# A nanobody on a bacterial sorting domain, mutation by mutation

Our target was a T9SS C-terminal target domain-containing protein from *Chryseobacterium carnipullorum*, possibly just one domain of it. Domains of this family typically direct proteins to the type IX secretion system.

Target sequence: MSDLHEFYYSVSDQKKYERKTSVYPDPVKEALTIQNAPSKEYKIFSMVGNLSLSGSLERDSIHVSGLTKRVYIIQIGDVIKKFIKD

The binder was a nanobody, a single antibody domain that usually makes contact through three loops, CDR1 to CDR3. Residues are numbered sequentially along each chain.

Starting design: DVQLQESGGGSVQAGGSLTLSCTASGLDFRKINAGWYRQAPGKERELIATITIGGIINYKDSVQGRFIITRDNTGDNTKSTVTLQMNRLKPEDTAVYYCNTIDFERVQLTWGQGTRVTVSS

Here is the predicted structure of the unmutated complex.
């Protein structure tokens, strides 16, 4: 039995539970935590597209205390997420 | 959705020039950052040039002064062309080059398929 359609449903259900990147807390004051980051490199942009902060993750955390209070977008590899700096 | 098509890659001798092109079609290109990344064999993809919504341009130090990013949108806003002019190419510039866009309205990142650049000594 190598019918991937039937096997796909079983395997695909497990793949639907694969780790997904999450970013918290939202809002954040000092340290943003990245769960299941697909890359160590990150870029944080303002909502008008300017790069506000970039670097490499250190223990899945980013110090964001220097960012102004506003909405941001973070890019980590192929993942992009919105968050609020408070 | 934004759809991206890169072109212009190929082989060139050191010191030569190449122009890469990335044509994007989608909704509103005035709300989209565009950029070029590259990935050399065995290395992580690296950002080398960006042009923001507001037209601010940034380059990685290793390409500053040699590479020029430009962006031209059609008047009907259905297409955007982002160009990377690569001058004084070095063997270290050998990589697969990717354009990307970040859509700040839709919170969406899109990558092109990549175009290979080989620079021979």

Every structure and every outcome here was computed, not measured, so experiments could well disagree.

In the starting model, the nanobody sat on target strands carrying F45, I73, Q75 and I80, and on the loops between them. From CDR3, I102, F104, V107 and L109 lay against that largely nonpolar surface. N33 in CDR1 and T52 and I53 in CDR2 covered the loop around V48 and G49. At the framework edge, R45 formed a salt bridge with target D78, W111 hydrogen-bonded to D78, and Y37 hydrogen-bonded to Q75. This design was our first parent.

## F104E/L109F

Both mutations fell in CDR3. In the parent, F104 packed against target F45, M47, G49 and I73, while L109 covered Q75 and I80.

For the F104E/L109F variant, we'd expect binding to be much weaker than the parent's, so the parent stayed. The model gave no reliable placement for either new side chain. A likely factor was glutamate's negative charge, poorly suited to the nonpolar surface that F104 had covered.

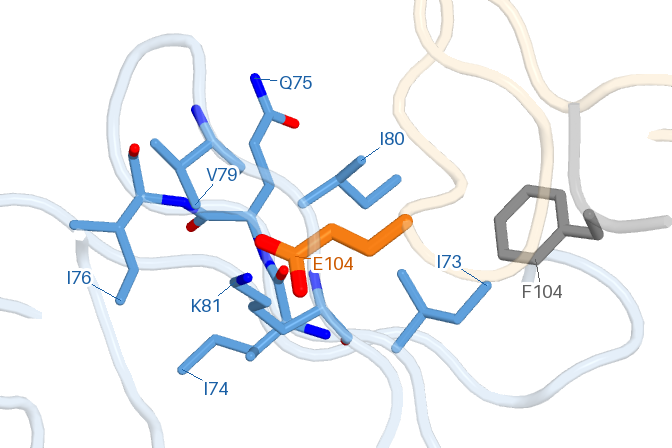
Close-up of F104E, laid onto the earlier design's pose, with the old side chain in gray, the new one in orange and target residues including I73, Q75 and I80 in blue. These views use one predicted model apiece and draw its polar contacts as dashes; some don't hold up in repeat predictions, and the text doesn't count them.

## F104M/V107I

Here F104 was changed again, together with V107, a CDR3 neighbor that rested on target I73 and I80.

When F104M/V107I was introduced, the modelled complex with the target was much weaker, and the parent was kept. Neither new residue could be placed with confidence. Both replacements were nonpolar, so polarity was not the issue; losing the aromatic ring at 104 may have mattered.

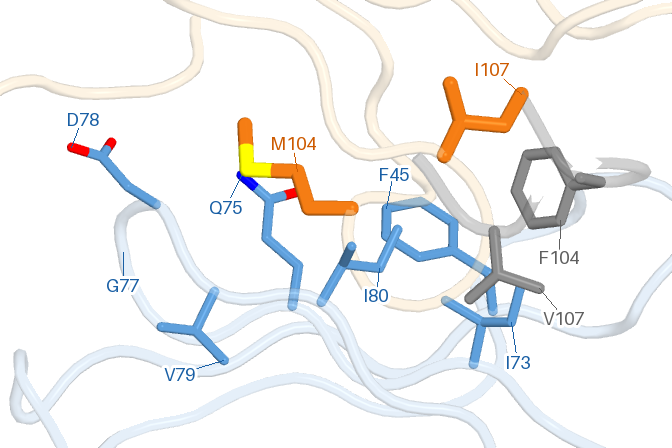
Close-up of F104M and V107I, laid onto the earlier design's pose, with target residues including F45, I73 and I80.

## N33Y/F104V/V107T

This variant touched two loops. N33, in CDR1, packed on target G49 and its side chain hydrogen-bonded to that residue's backbone. F104 and V107 held the CDR3 contacts already described.

In the presence of N33Y/F104V/V107T, predicted binding to the target appeared greatly diminished. The parent remained in place. The new contacts could not be read reliably, but valine is much smaller than phenylalanine and probably left part of the surface uncovered.

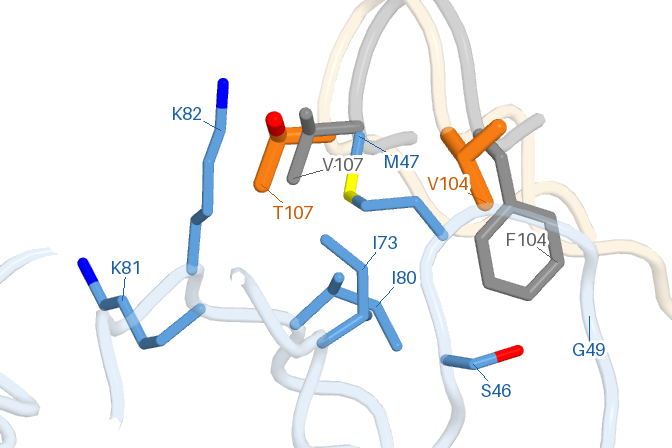
Close-up of F104V and V107T, with target residues including M47, G49, I73 and I80.

## N33D/T52I

N33 came up again, this time with T52, the CDR2 residue that also packed on target G49.

For the N33D/T52I variant, the predictions led us to expect far weaker binding than the parent's, and we went on from the same parent. Neither replacement had a trustworthy position. Aspartate is close to asparagine in size but carries a negative charge, which may have suited the G49 contact poorly; T52I could equally have contributed.

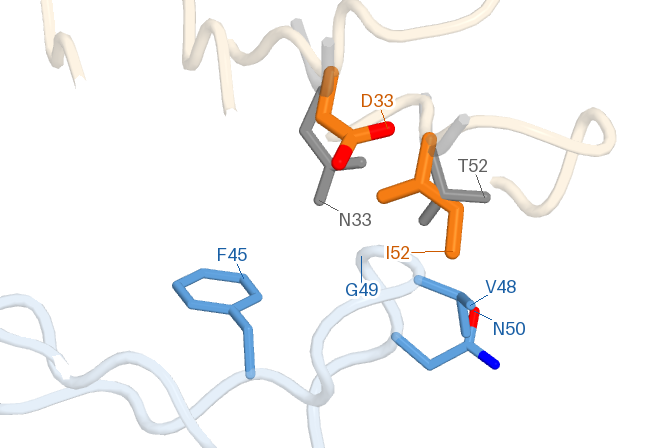
Close-up of N33D and T52I, laid onto the earlier design's pose, with target residues F45, V48, G49 and N50.

## A34S/L109M

A34, in CDR1, had no steady contact with the target. L109, near the end of CDR3, packed on target Q75 and I80.

With A34S/L109M introduced, the modelled complex was tighter, and this variant became the new parent. S34 still made no steady contact. M109 kept Q75 and I80 and added D78 and V79, plausibly because methionine is longer and more flexible than leucine. The pair was tested together, so the serine's share is unknown.

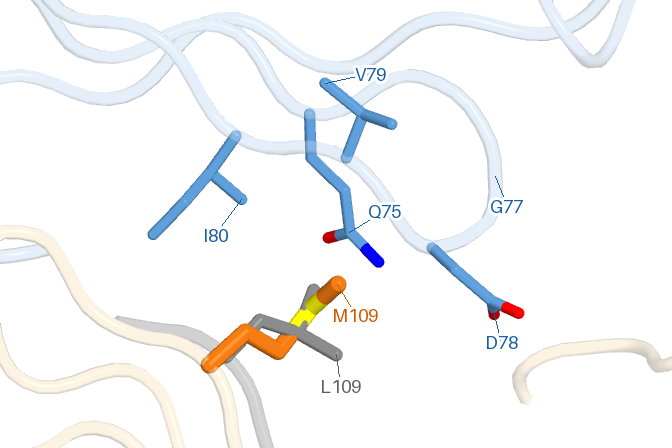
Close-up of L109M, with target residues Q75, G77, D78, V79 and I80.

## I53V/I102P/V107L

Three nonpolar residues changed at once. I53, in CDR2, packed on target V48; I102, in CDR3, on F45 and I80; and V107, in this parent, on I73 and K82.

In the presence of I53V/I102P/V107L, binding was predicted to be greatly diminished, leaving the parent unchanged. No dependable contacts emerged for the three replacements. Proline restricts the backbone, so I102P may have disturbed the loop, though the other two changes can't be cleared.

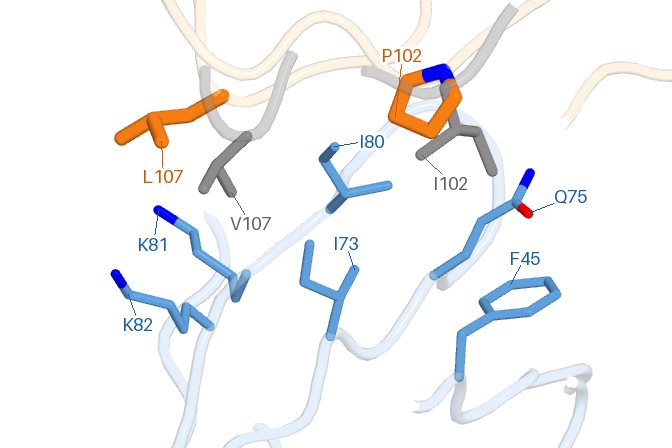
Close-up of I102P and V107L, laid onto the earlier design's pose, with target residues including F45, I73, I80 and K82.

## I102T/F104Y

These two CDR3 residues shared target F45: I102 packed on it and on I80, while F104 also reached M47, G49 and I73.

For the I102T/F104Y variant, we'd expect binding to be much weaker than the parent's, which therefore stayed. The model did not settle on where T102 and Y104 belonged. Each mutation added a hydroxyl group, and that extra polarity probably fitted poorly among nonpolar neighbors, even with an aromatic ring retained at 104.

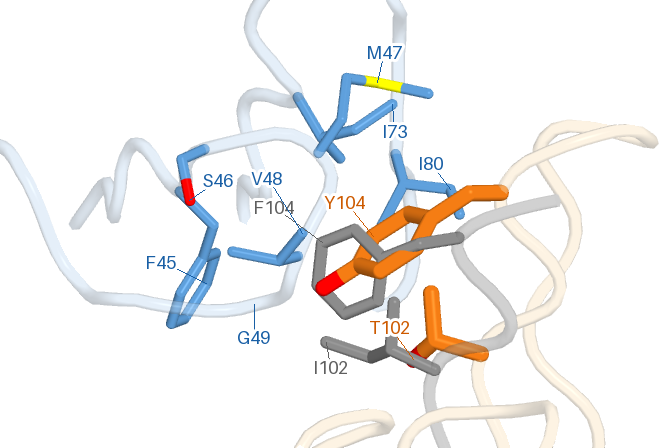
Close-up of I102T and F104Y, with target residues including F45, M47, G49, I73 and I80.

## S34P/M109L

S34 had no steady target contact. M109 packed on target Q75, D78, V79 and I80, and this mutation put back the leucine of the starting design.

When S34P/M109L was introduced, the modelled complex was much weaker, so the parent held. The pose shifted: L109 packed on D78 and I80, Y37 gained a hydrogen bond to the backbone of target G77, and I53 lost V48. Leucine had been tolerated beside A34, so the rigid proline was the likelier source of trouble, though it was not tested alone.

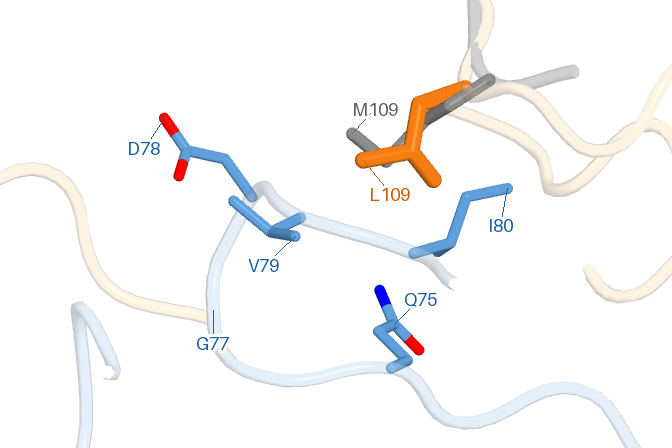
Close-up of M109L, with the old binder laid onto the new pose, showing target residues Q75, G77, D78, V79 and I80.

## N33D/I102Y/F104T

N33 still held target G49, I102 still packed on F45 and I80, and F104 still covered F45, M47, G49 and I73. All three were replaced.

In the presence of N33D/I102Y/F104T, predicted binding to the target appeared sharply reduced, and the parent was retained. None of the new side chains had a reliable placement. Threonine is smaller and more polar than phenylalanine, so it probably covered the nonpolar patch poorly, but three simultaneous changes prevent a firm assignment.

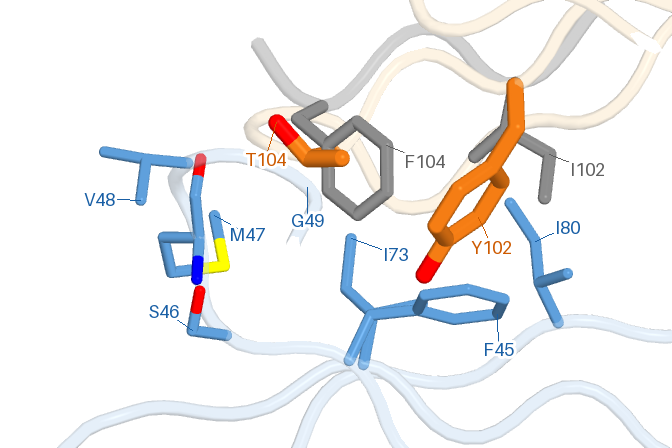
Close-up of I102Y and F104T, with target residues including F45, M47, G49, I73 and I80.

## N33Q/V107I

This variant lengthened two side chains: N33, bound to target G49, and V107, packed on I73 and K82.

For the N33Q/V107I variant, the expected binding was far weaker than the parent's. The parent stayed, but this time the contacts were readable. Q33 lost G49 altogether and packed on F45, while I107 kept I73 and K82 and added I80. Glutamine has asparagine's amide group on a longer chain, so its length may have cost the G49 contact.

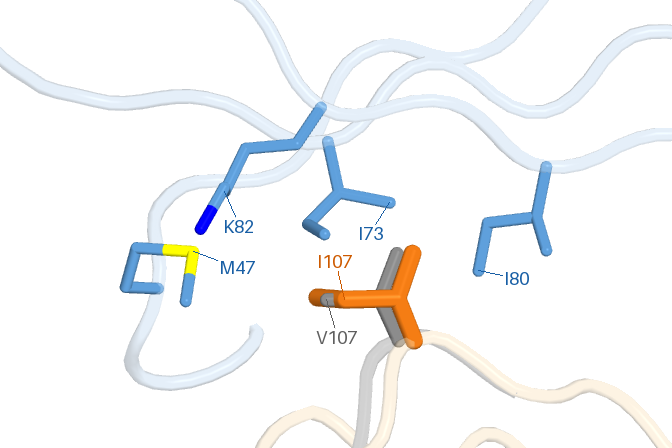
Close-up of V107I, with target residues M47, I73, I80 and K82.

## T52P/F104I/Q108H

In this parent, T52 only grazed target G49 and N50, and Q108 made just a light contact with I80. F104 kept its broad contact with F45, M47, G49 and I73.

With T52P/F104I/Q108H, the modelled complex was much weaker, and we returned to the parent. P52 packed on G49 and H108 still only brushed I80. I104 kept M47 and I73 but lost F45 and G49, probably because isoleucine is smaller and lacks the ring. Elsewhere, I53 lost V48, V107 gained K81, and E44 gained a hydrogen bond to S39 while sitting near the like-charged E41.

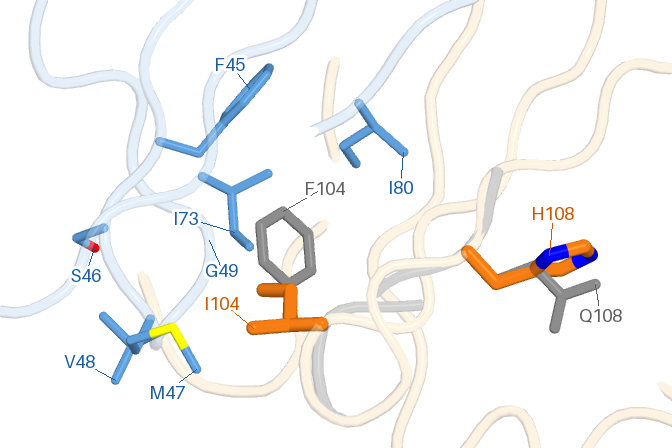
Close-up of F104I and Q108H, with target residues including F45, M47, G49, I73 and I80.

## Q108R/M109Q

Neighboring CDR3 residues changed here: Q108, with its light touch on target I80, and M109, packed on Q75, D78, V79 and I80.

In the presence of Q108R/M109Q, predicted binding appeared essentially unaffected, so the parent was not replaced. R108 again only skimmed I80. Q109 kept Q75 and I80, hydrogen-bonded to Q75, and used its side chain to hydrogen-bond to the backbone of G77 and D78. These polar contacts may have offset the lost nonpolar packing.

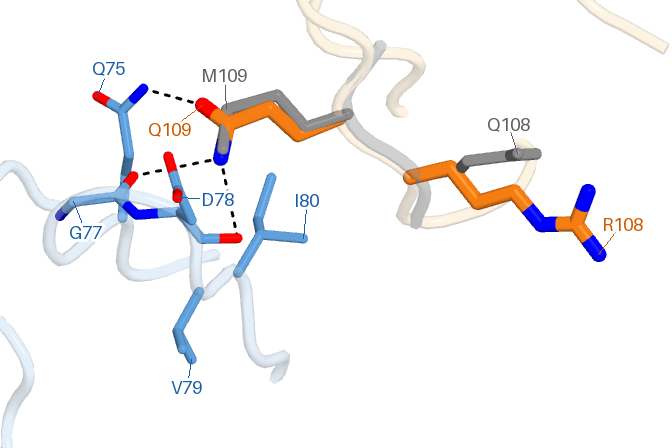
Close-up of Q108R and M109Q, with target residues Q75, G77, D78, V79 and I80.

## T52Y/G54S

Both mutations were in CDR2. T52 lightly touched target G49 and N50; G54 had no steady contact.

For the T52Y/G54S variant, we'd expect binding to be stronger than the parent's, and it became the new parent. Y52 packed on L51, while S54 came only lightly against N50. Tyrosine's large aromatic ring probably gave L51 a better partner than threonine could, though the two changes were not separated.

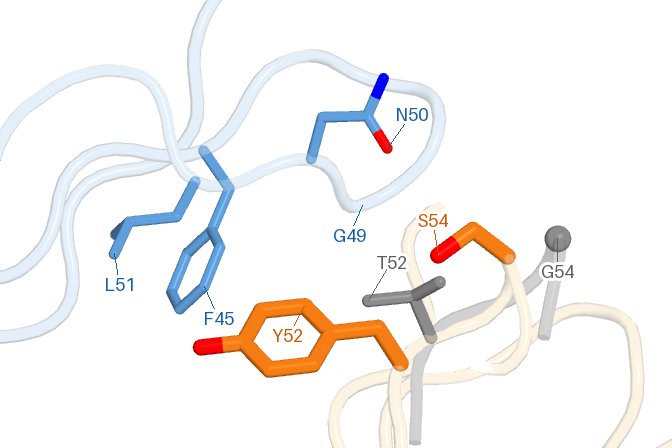
Close-up of T52Y and G54S, with target residues F45, G49, N50 and L51.

## F29S/K31F/Q108R

F29 and K31, in CDR1, had no steady target contacts. Q108 still only grazed I80.

When F29S/K31F/Q108R was introduced, the modelled complex was tighter, and this variant took over as parent. Yet S29 and F31 gained no steady contacts, and R108 touched I80 as lightly as glutamine had. The contacts leave the improvement unexplained, and no single mutation can claim it.

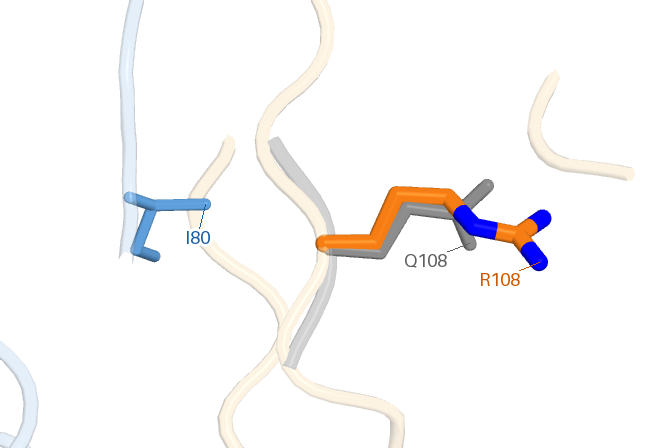
Close-up of Q108R, with target residue I80.

## S54T/V107I

S54 had its light contact with target N50, and V107 packed on I73 and K82.

In the presence of S54T/V107I, predicted binding appeared diminished, a plain loss rather than a drastic one, and the parent stayed. T54 still brushed N50. I107 kept I73 but exchanged K82 for M47, and Y52 gained F45. The bulkier isoleucine may have settled less favorably, but the contacts don't settle the matter.

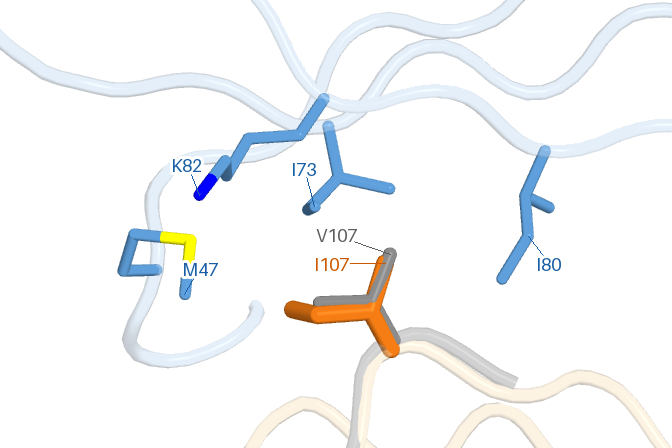
Close-up of V107I, with target residues M47, I73, I80 and K82.

## I53L/I102F

I53 packed on target V48, and I102, in this parent, on F45.

For the I53L/I102F variant, the predictions pointed to much weaker binding than the parent's, so the parent was kept. Neither new side chain could be placed reliably. Both remained nonpolar, so size or shape was probably at fault, without showing which position mattered more.

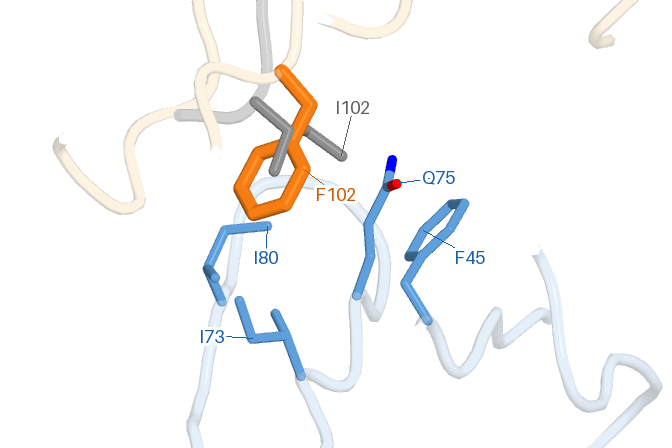
Close-up of I102F, with target residues F45, I73, Q75 and I80.

## The final design

The best design was the F29S/K31F/Q108R variant, which also carried A34S, L109M, T52Y and G54S. Its binding was predicted to be far stronger than the starting design's, with a confidently modelled interface.

Final design: DVQLQESGGGSVQAGGSLTLSCTASGLDSRFINSGWYRQAPGKERELIATIYISGIINYKDSVQGRFIITRDNTGDNTKSTVTLQMNRLKPEDTAVYYCNTIDFERVRMTWGQGTRVTVSS

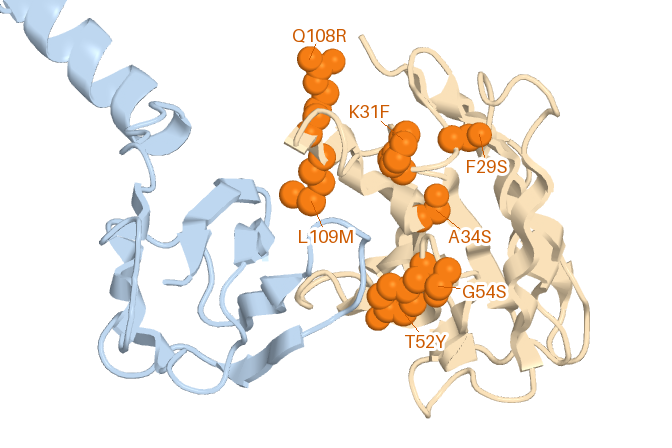
The whole final complex, with the target in pale blue, the binder in pale orange and the side chains that differ from the start as orange spheres.

## What this target wants from a binder

The predictions favor a nonpolar CDR3 centered on F104, facing target F45, M47, G49 and I73. Acidic, polar and smaller nonpolar replacements all came in losing variants, as did tyrosine. Each had company, so the case for phenylalanine is strong but not isolated. Isoleucine at 102 and valine at 107 were also favored; no variant that changed either one improved on its parent.

At 109, the predictions favor a long, flexible side chain over target Q75 and I80. Methionine came with a gain, and glutamine held level by adding polar contacts.

Around the G49 loop, they favor keeping N33, whose side chain holds the G49 backbone, and I53 against V48. Tyrosine at 52 looks promising beside L51, though it arrived with G54S. R45, Y37 and W111 supply polar contacts to D78 and Q75, but were never varied.

What to avoid, on these predictions, is charge or added polarity at 104, a longer or charged residue at 33, and proline at 34 or 102, with the caution that these changes were all tested in combination. The gain from F29S/K31F/Q108R is worth keeping, but its cause remains open.